# Reshaping a nanobody against a DUF4783 domain

The target, from a DUF4783 domain-containing protein of a Saprospiraceae bacterium: MRLPLIVVLSIFGLSAQTQGFSNFLDLMRKSDLNSMAEMMDQRMQYCFNDQIEIADKSVVIKALKAFLDRNVPKSIQPVHKGNSKGDDSSFTIATMESLNGRKYRIYLYGEAVHSKFLIKELRIDPL

The starting nanobody: DVQLVESGGGLVNPGGSLRLSCAASGRTFSDYTAGWFRQAPGKEREFVVAIDYNGATVDAVSLEGRFTISRDNAKNTVYLQINSLRPEDTAVYYCASVYRLAIYYGPDLGSYDYWGQGTLVTVSS

Numbering runs sequentially along each chain, without an antibody scheme. None of these nanobodies was made or assayed, and all structures and binding effects are predictions.

The site comprised a target strand from Pro78 to Asn83, the loop residues Ser84 and Lys85, and a strand surface bearing Phe91, Ile93, Arg105, Tyr107 and Arg123. It combined available backbone groups, hydrophobic side chains and positive charge.

In the starting model, the first working design, binder residues Thr57 and Asp59 (CDR2) and Val61 (framework) made backbone hydrogen bonds with target Asn83, Lys81 and Val79, respectively. Binder Val58 and Ile103 rested against target Phe91, while Phe47 and Pro107 met target His80. In CDR3, Tyr104 lay across target Ile93, Arg105, Tyr107 and Arg123, hydrogen-bonding to Asp125 and, through its backbone, to Arg105.

## 1. Gly55Arg/Asp59Pro

Gly55Arg/Asp59Pro was predicted to impair binding severely, and the mutant could not be placed reliably. Asp59 had held target Lys81 by both a backbone hydrogen bond and a salt bridge. Proline has neither an amide hydrogen nor a charge, and Arg55 may also have repelled target Lys85.

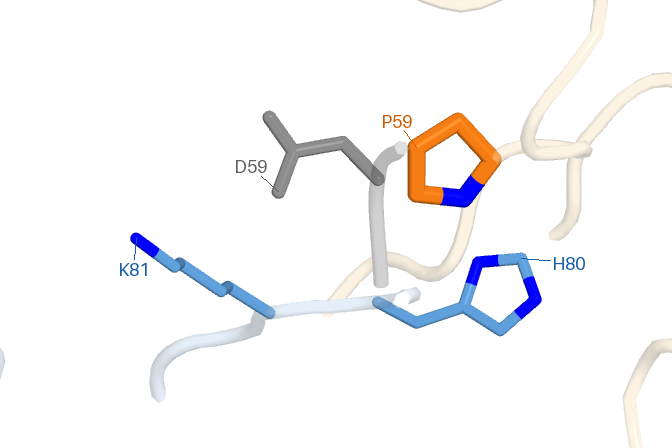
Asp59Pro beside target His80 and Lys81, with the old side chain gray, the new one orange and target residues blue. The close-ups each come from a single predicted structure, whose polar contacts are dashed; the discussion ignores those that don't recur across predictions.

## 2. Val58Asp/Tyr104Trp

With Val58Asp/Tyr104Trp, predicted binding was far weaker. No dependable complex emerged. Plausibly, aspartate was costly to bury against target Phe91, or tryptophan was too large for the tyrosine's place.

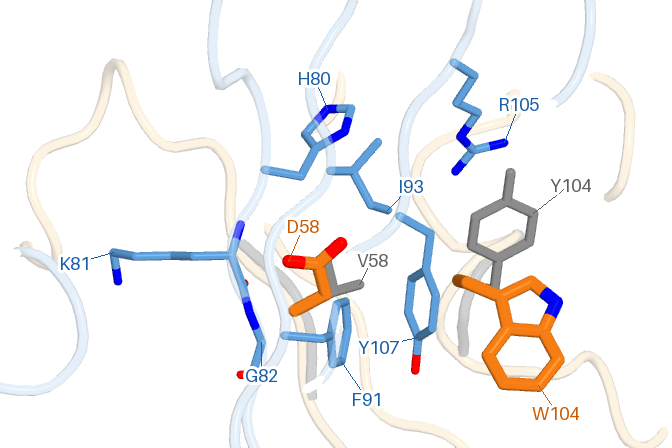
Tyr104Trp/Val58Asp laid onto the earlier pose, near target Phe91, Ile93 and Tyr107.

## 3. Asn54Tyr/Thr57Ile/Tyr104Arg

The modelled interface deteriorated sharply with Asn54Tyr/Thr57Ile/Tyr104Arg, leaving the binder's position uncertain. Arg104 may have been repelled by target Arg105 and Arg123, though the CDR2 replacements near target Lys85 and Asn83 could share the blame.

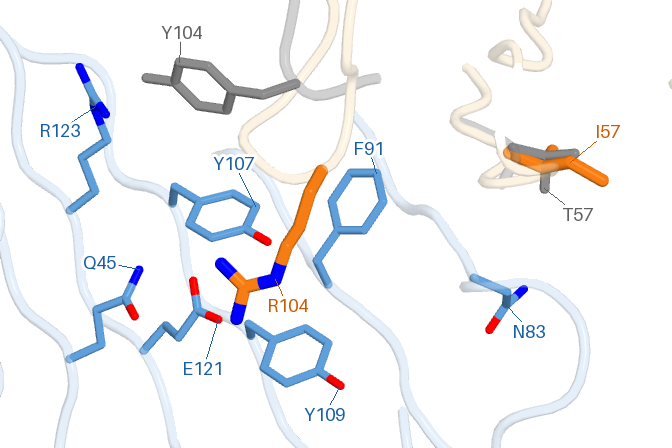
Tyr104Arg/Thr57Ile superimposed on the earlier pose, with target Asn83, Tyr107 and Arg123.

## 4. Tyr104Pro/Tyr105Phe

Tyr104Pro/Tyr105Phe left predicted binding about the same and was not kept. Pro104 retained the backbone bond to target Arg105 and lay against Phe91 and Tyr107, while Phe105 made no lasting contact. The broad reach of Tyr104 was apparently replaceable.

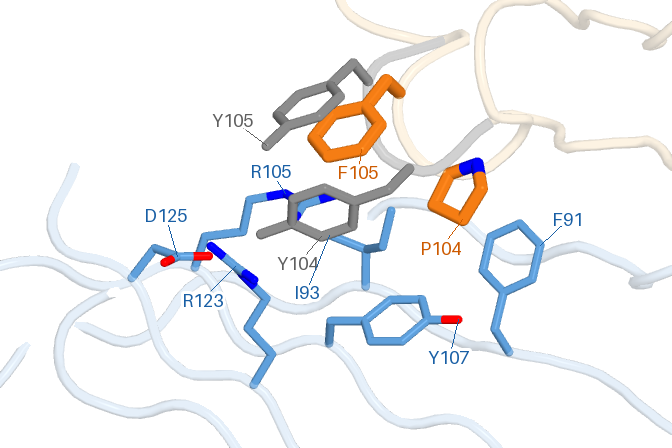
Tyr104Pro/Tyr105Phe with target Phe91, Arg105, Tyr107 and Arg123.

## 5. Asp31Glu/Ala56Gly

Asp31Glu/Ala56Gly was predicted to be roughly neutral, so the working design stood. Position 31, in CDR1, had no steady contact either way, and position 56 only grazed the target. Tyr104 lost its packing against target Arg123 without evident cost.

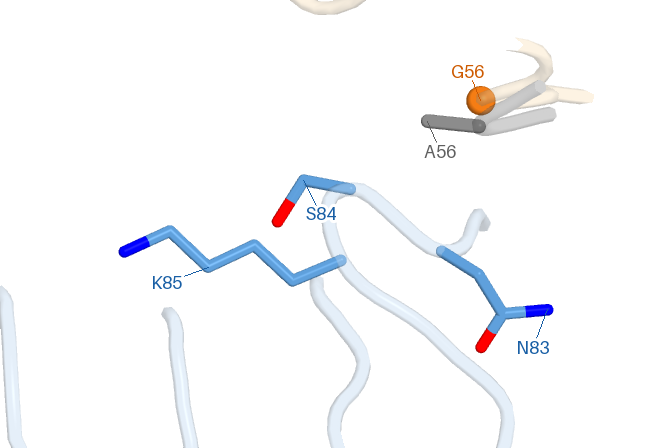
Ala56Gly beside target Asn83, Ser84 and Lys85.

## 6. Ala56Val/Val58Ile/Tyr104Leu

Predicted binding was much weaker for Ala56Val/Val58Ile/Tyr104Leu, which had no trustworthy placement. Extra bulk at 56 and 58 may have crowded the strand pairing, and leucine lacked the hydroxyl of Tyr104.

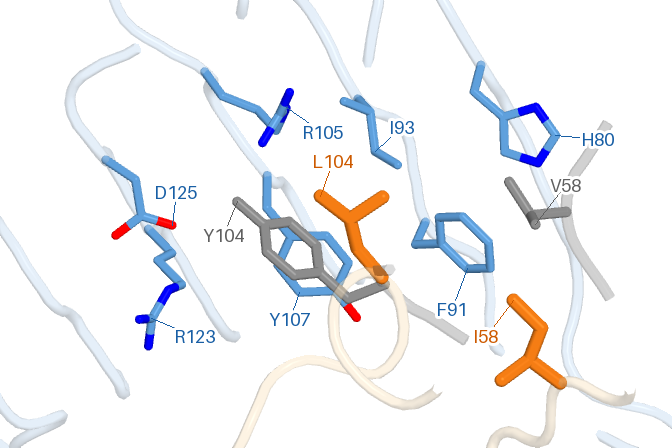
Tyr104Leu/Val58Ile with target His80, Phe91 and Tyr107.

## 7. Thr57Arg/Val58Gly/Tyr104Phe

Thr57Arg/Val58Gly/Tyr104Phe was predicted to impair binding. Arg57 kept its backbone bond and added a salt bridge to target Asp87. However, Gly58 only brushed target Phe91, and Phe104 retained just the packing against Ile93 and Tyr107. These losses seemingly outweighed the new charge pair.

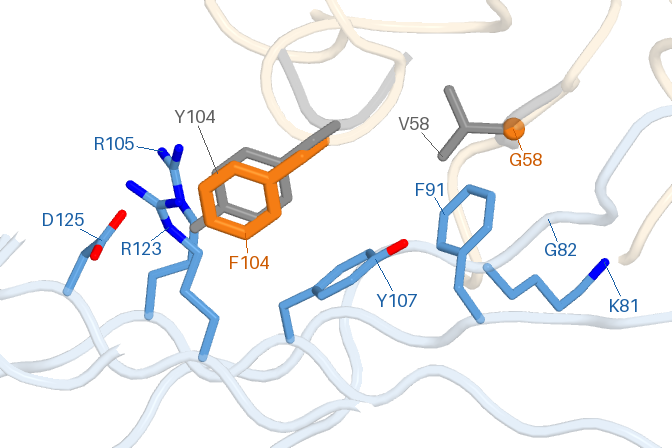
Tyr104Phe/Val58Gly with target Gly82, Phe91 and Tyr107.

## 8. Gly55Glu/Ile103Leu/Pro107Gly

Gly55Glu/Ile103Leu/Pro107Gly was predicted to improve binding and became the working design. Where glycine had hardly reached target Lys85, Glu55 lay along it and formed a salt bridge. In CDR3, Leu103 and Gly107 loosened contact with target Phe91 and His80, respectively, while Val58 gained contact with His80. The charge pair was the likeliest benefit, though it was not isolated.

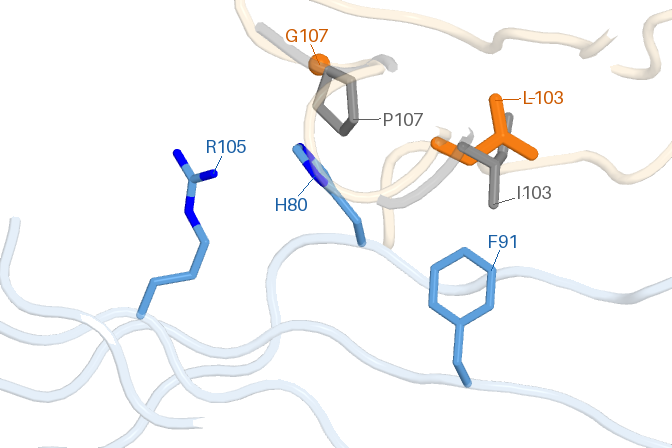
Ile103Leu/Pro107Gly with target His80, Phe91 and Arg105.

## 9. Tyr32His/Ala56Gly

With Tyr32His/Ala56Gly, predicted binding was stronger, and both replacements were carried forward. Position 32, in CDR1, made no stable contact, and Gly56 skimmed target residues 83 to 85 as alanine had. The contacts did not explain the gain.

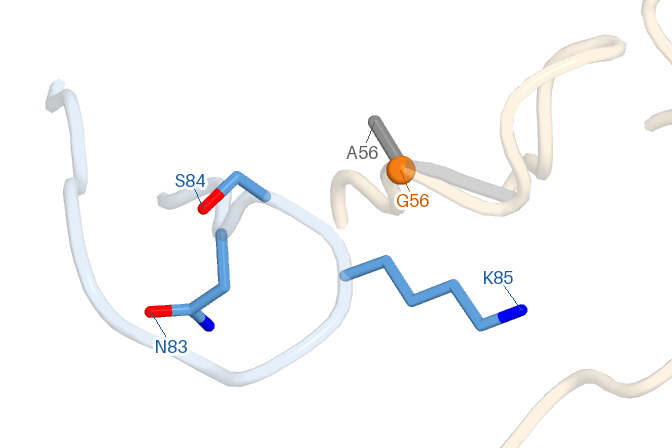
Ala56Gly next to target Asn83, Ser84 and Lys85.

## 10. Thr57Leu/Asp59Asn/Tyr105Phe

The modelled interface deteriorated with Thr57Leu/Asp59Asn/Tyr105Phe. The backbone bonds at 57 and 59 survived, and position 105 stayed peripheral. Neutral Asn59, however, lost the salt bridge and packing with target Lys81, and Glu55 no longer lay along Lys85. This suggested that charge at 59 mattered beyond backbone pairing.

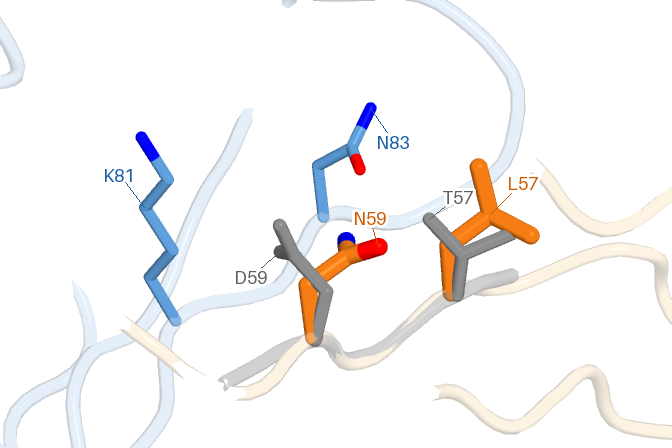
Thr57Leu/Asp59Asn with target Lys81 and Asn83.

## 11. Leu103Val/Gly107Leu

Leu103Val/Gly107Leu made predicted binding far weaker. Val103 rested on target Phe91, as Leu103 by then did, and Leu107 gained packing against His80 and Ile93. The contacts offered no clear cause, a reminder that added contact need not mean a better fit.

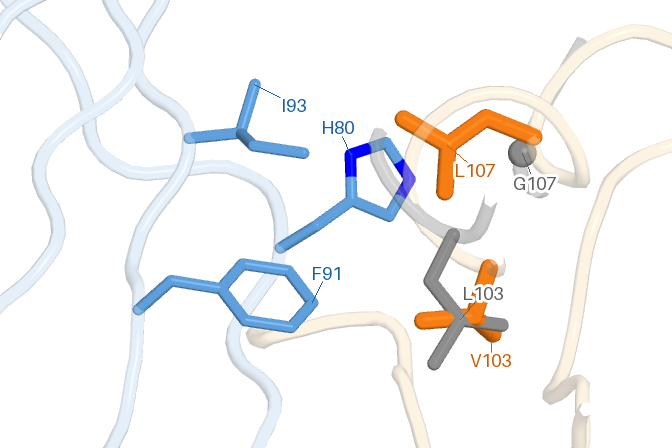
Gly107Leu/Leu103Val with target His80, Phe91 and Ile93.

## 12. Thr57Ile/Leu103Val/Tyr104Leu

Thr57Ile/Leu103Val/Tyr104Leu was predicted to impair binding greatly. Positions 57 and 103 kept their contacts, but Leu104 settled against target Phe91 and Tyr107, giving up Ile93, Arg105, Arg123 and Asp125. Glu55 also lost its hold on target Lys85, so the damage may have spread beyond the replaced residues.

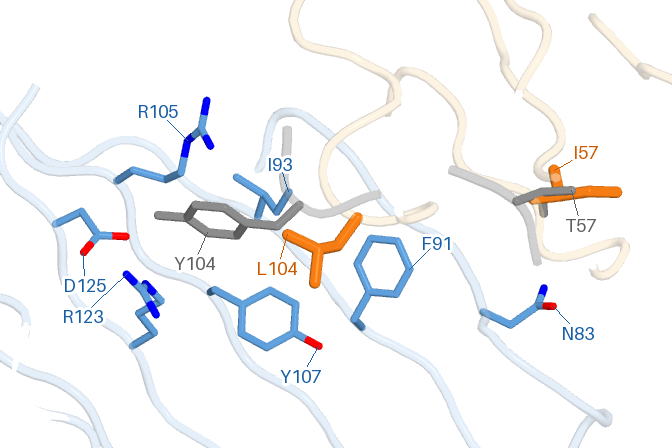
Tyr104Leu/Thr57Ile with target Asn83, Phe91, Arg105 and Tyr107.

## 13. Asn54Arg/Asp59Gly/Gly107Arg

Predicted binding weakened with Asn54Arg/Asp59Gly/Gly107Arg. Position 54 remained marginal, and Gly59 kept only its backbone bond to target Lys81. Arg107 hydrogen-bonded to target His80 and reached Ile93, but brought positive charge close to Arg105, while Tyr104 lost contact with Arg105 and Asp125. Poorer charge matching was a plausible cause.

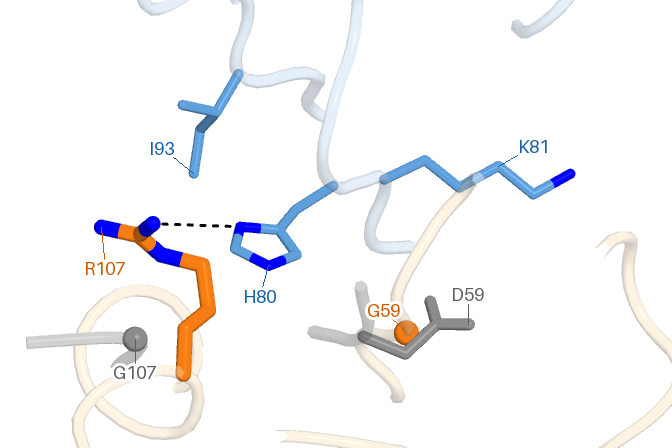
Asp59Gly/Gly107Arg with target His80, Lys81 and Ile93.

## 14. Glu55Asp/Leu103Asn/Tyr104Leu

With Glu55Asp/Leu103Asn/Tyr104Leu, the modelled interface deteriorated. Asp55 lost the salt bridge to target Lys85, probably because it was too short. Asn103 stayed on target Phe91 and added a hydrogen bond to the Asn83 backbone, while Leu104 again met only Phe91 and Tyr107.

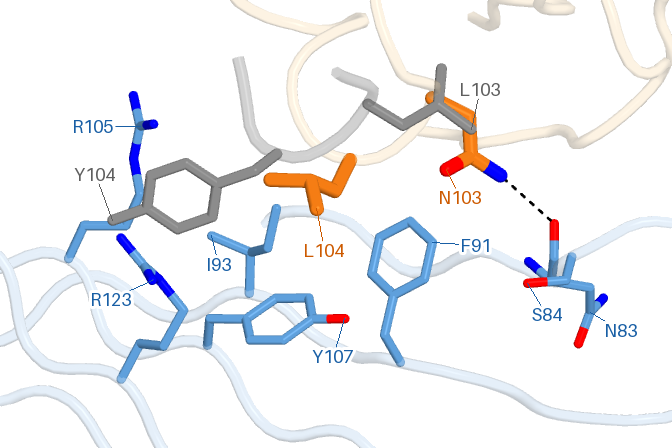
Tyr104Leu/Leu103Asn with target Asn83, Phe91 and Tyr107.

## 15. Val58Thr/Tyr105Met

Val58Thr/Tyr105Met gave weaker predicted binding. Thr58 remained on target Phe91 but traded packing against His80 and Gly82 for a hydrogen bond to the Lys81 backbone. Met105 stayed peripheral, and Tyr104 exchanged its contacts with target Arg105 and Asp125 for a bond to Arg123. Since threonine resembles valine in shape, polarity at 58 may have been unwelcome.

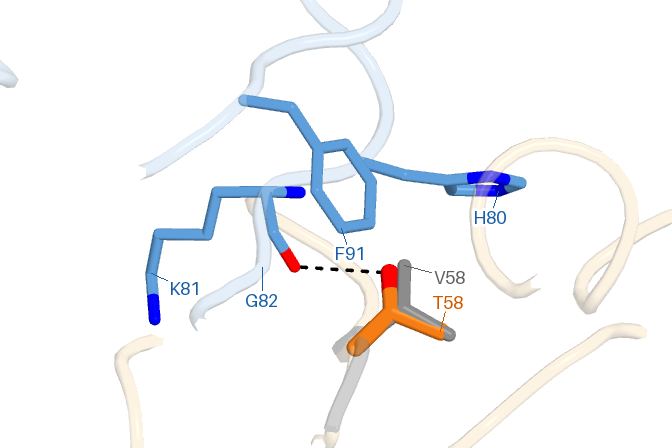
Val58Thr among target His80, Lys81, Gly82 and Phe91.

## 16. Tyr104Glu/Gly107Val

The modelled interface improved with Tyr104Glu/Gly107Val, and this mutant became the working design. Glu104 gave up much of tyrosine's reach, lying against target Phe91 and Tyr107 with a backbone bond to Arg105. Val107 covered target His80 and Ile93, and Val58 shifted from His80 to Lys81. Val107 may have taken over the Ile93 contact that Tyr104 vacated. Glutamate perhaps suited the basic surroundings, although it formed no salt bridge. Neither replacement was tried alone.

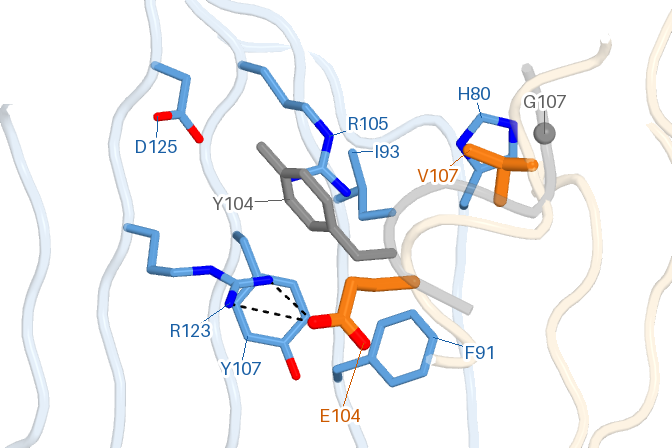
Tyr104Glu/Gly107Val with target His80, Phe91, Ile93, Arg105 and Tyr107.

## 17. Thr57Tyr/Leu103Met

Predicted binding was far weaker with Thr57Tyr/Leu103Met. Tyr57 preserved the backbone bond to target Asn83, and Met103 still lay against Phe91, so the contacts left the loss unexplained.

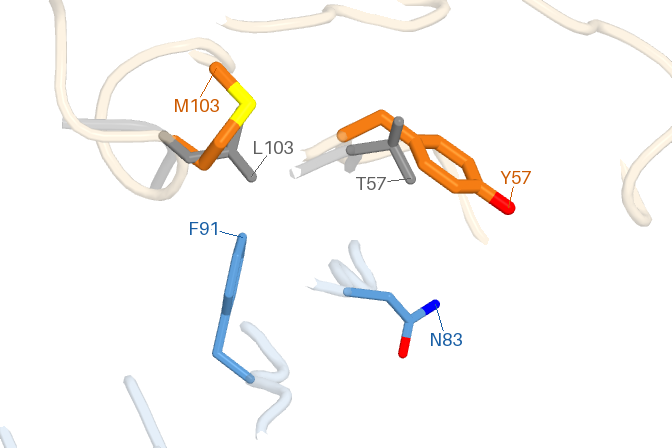
Thr57Tyr/Leu103Met with target Asn83 and Phe91.

## The final design and what the target wants

Mutant 16 was the best overall, with a confidently modelled interface and far stronger predicted binding than the start. It carried Tyr32His/Gly55Glu/Ala56Gly/Ile103Leu/Tyr104Glu/Pro107Val.

Its sequence: DVQLVESGGGLVNPGGSLRLSCAASGRTFSDHTAGWFRQAPGKEREFVVAIDYNEGTVDAVSLEGRFTISRDNAKNTVYLQINSLRPEDTAVYYCASVYRLALEYGVDLGSYDYWGQGTLVTVSS

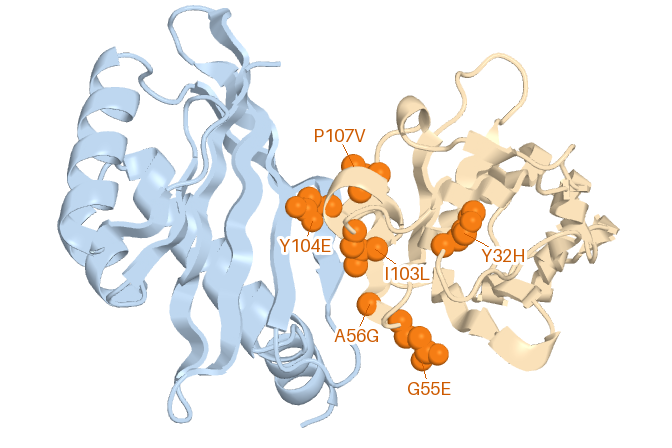
The final complex, with the target pale blue, the binder pale orange and side chains that differ from the start as orange spheres.

The predictions favored a binder whose backbone at 57, 59 and 61 paired with the target strand, supported by Glu55 and Asp59 facing target Lys85 and Lys81. They also favored moderate-sized hydrophobic side chains: Val58 and Leu103 on target Phe91, and Val107 on His80 and Ile93, with framework Phe47 also on His80. Position 104 did not need an aromatic ring, and both tolerated alternatives, proline and glutamate, made the backbone bond to target Arg105.

The predictions argued against removing the charge at 59, shortening Glu55 or placing arginine near the target's basic residues. Every mutant that replaced Thr57, Val58 or Leu103, or put leucine at 104 or 107, also fared worse. Because replacements always came in groups, these preferences remained inferences about individual positions.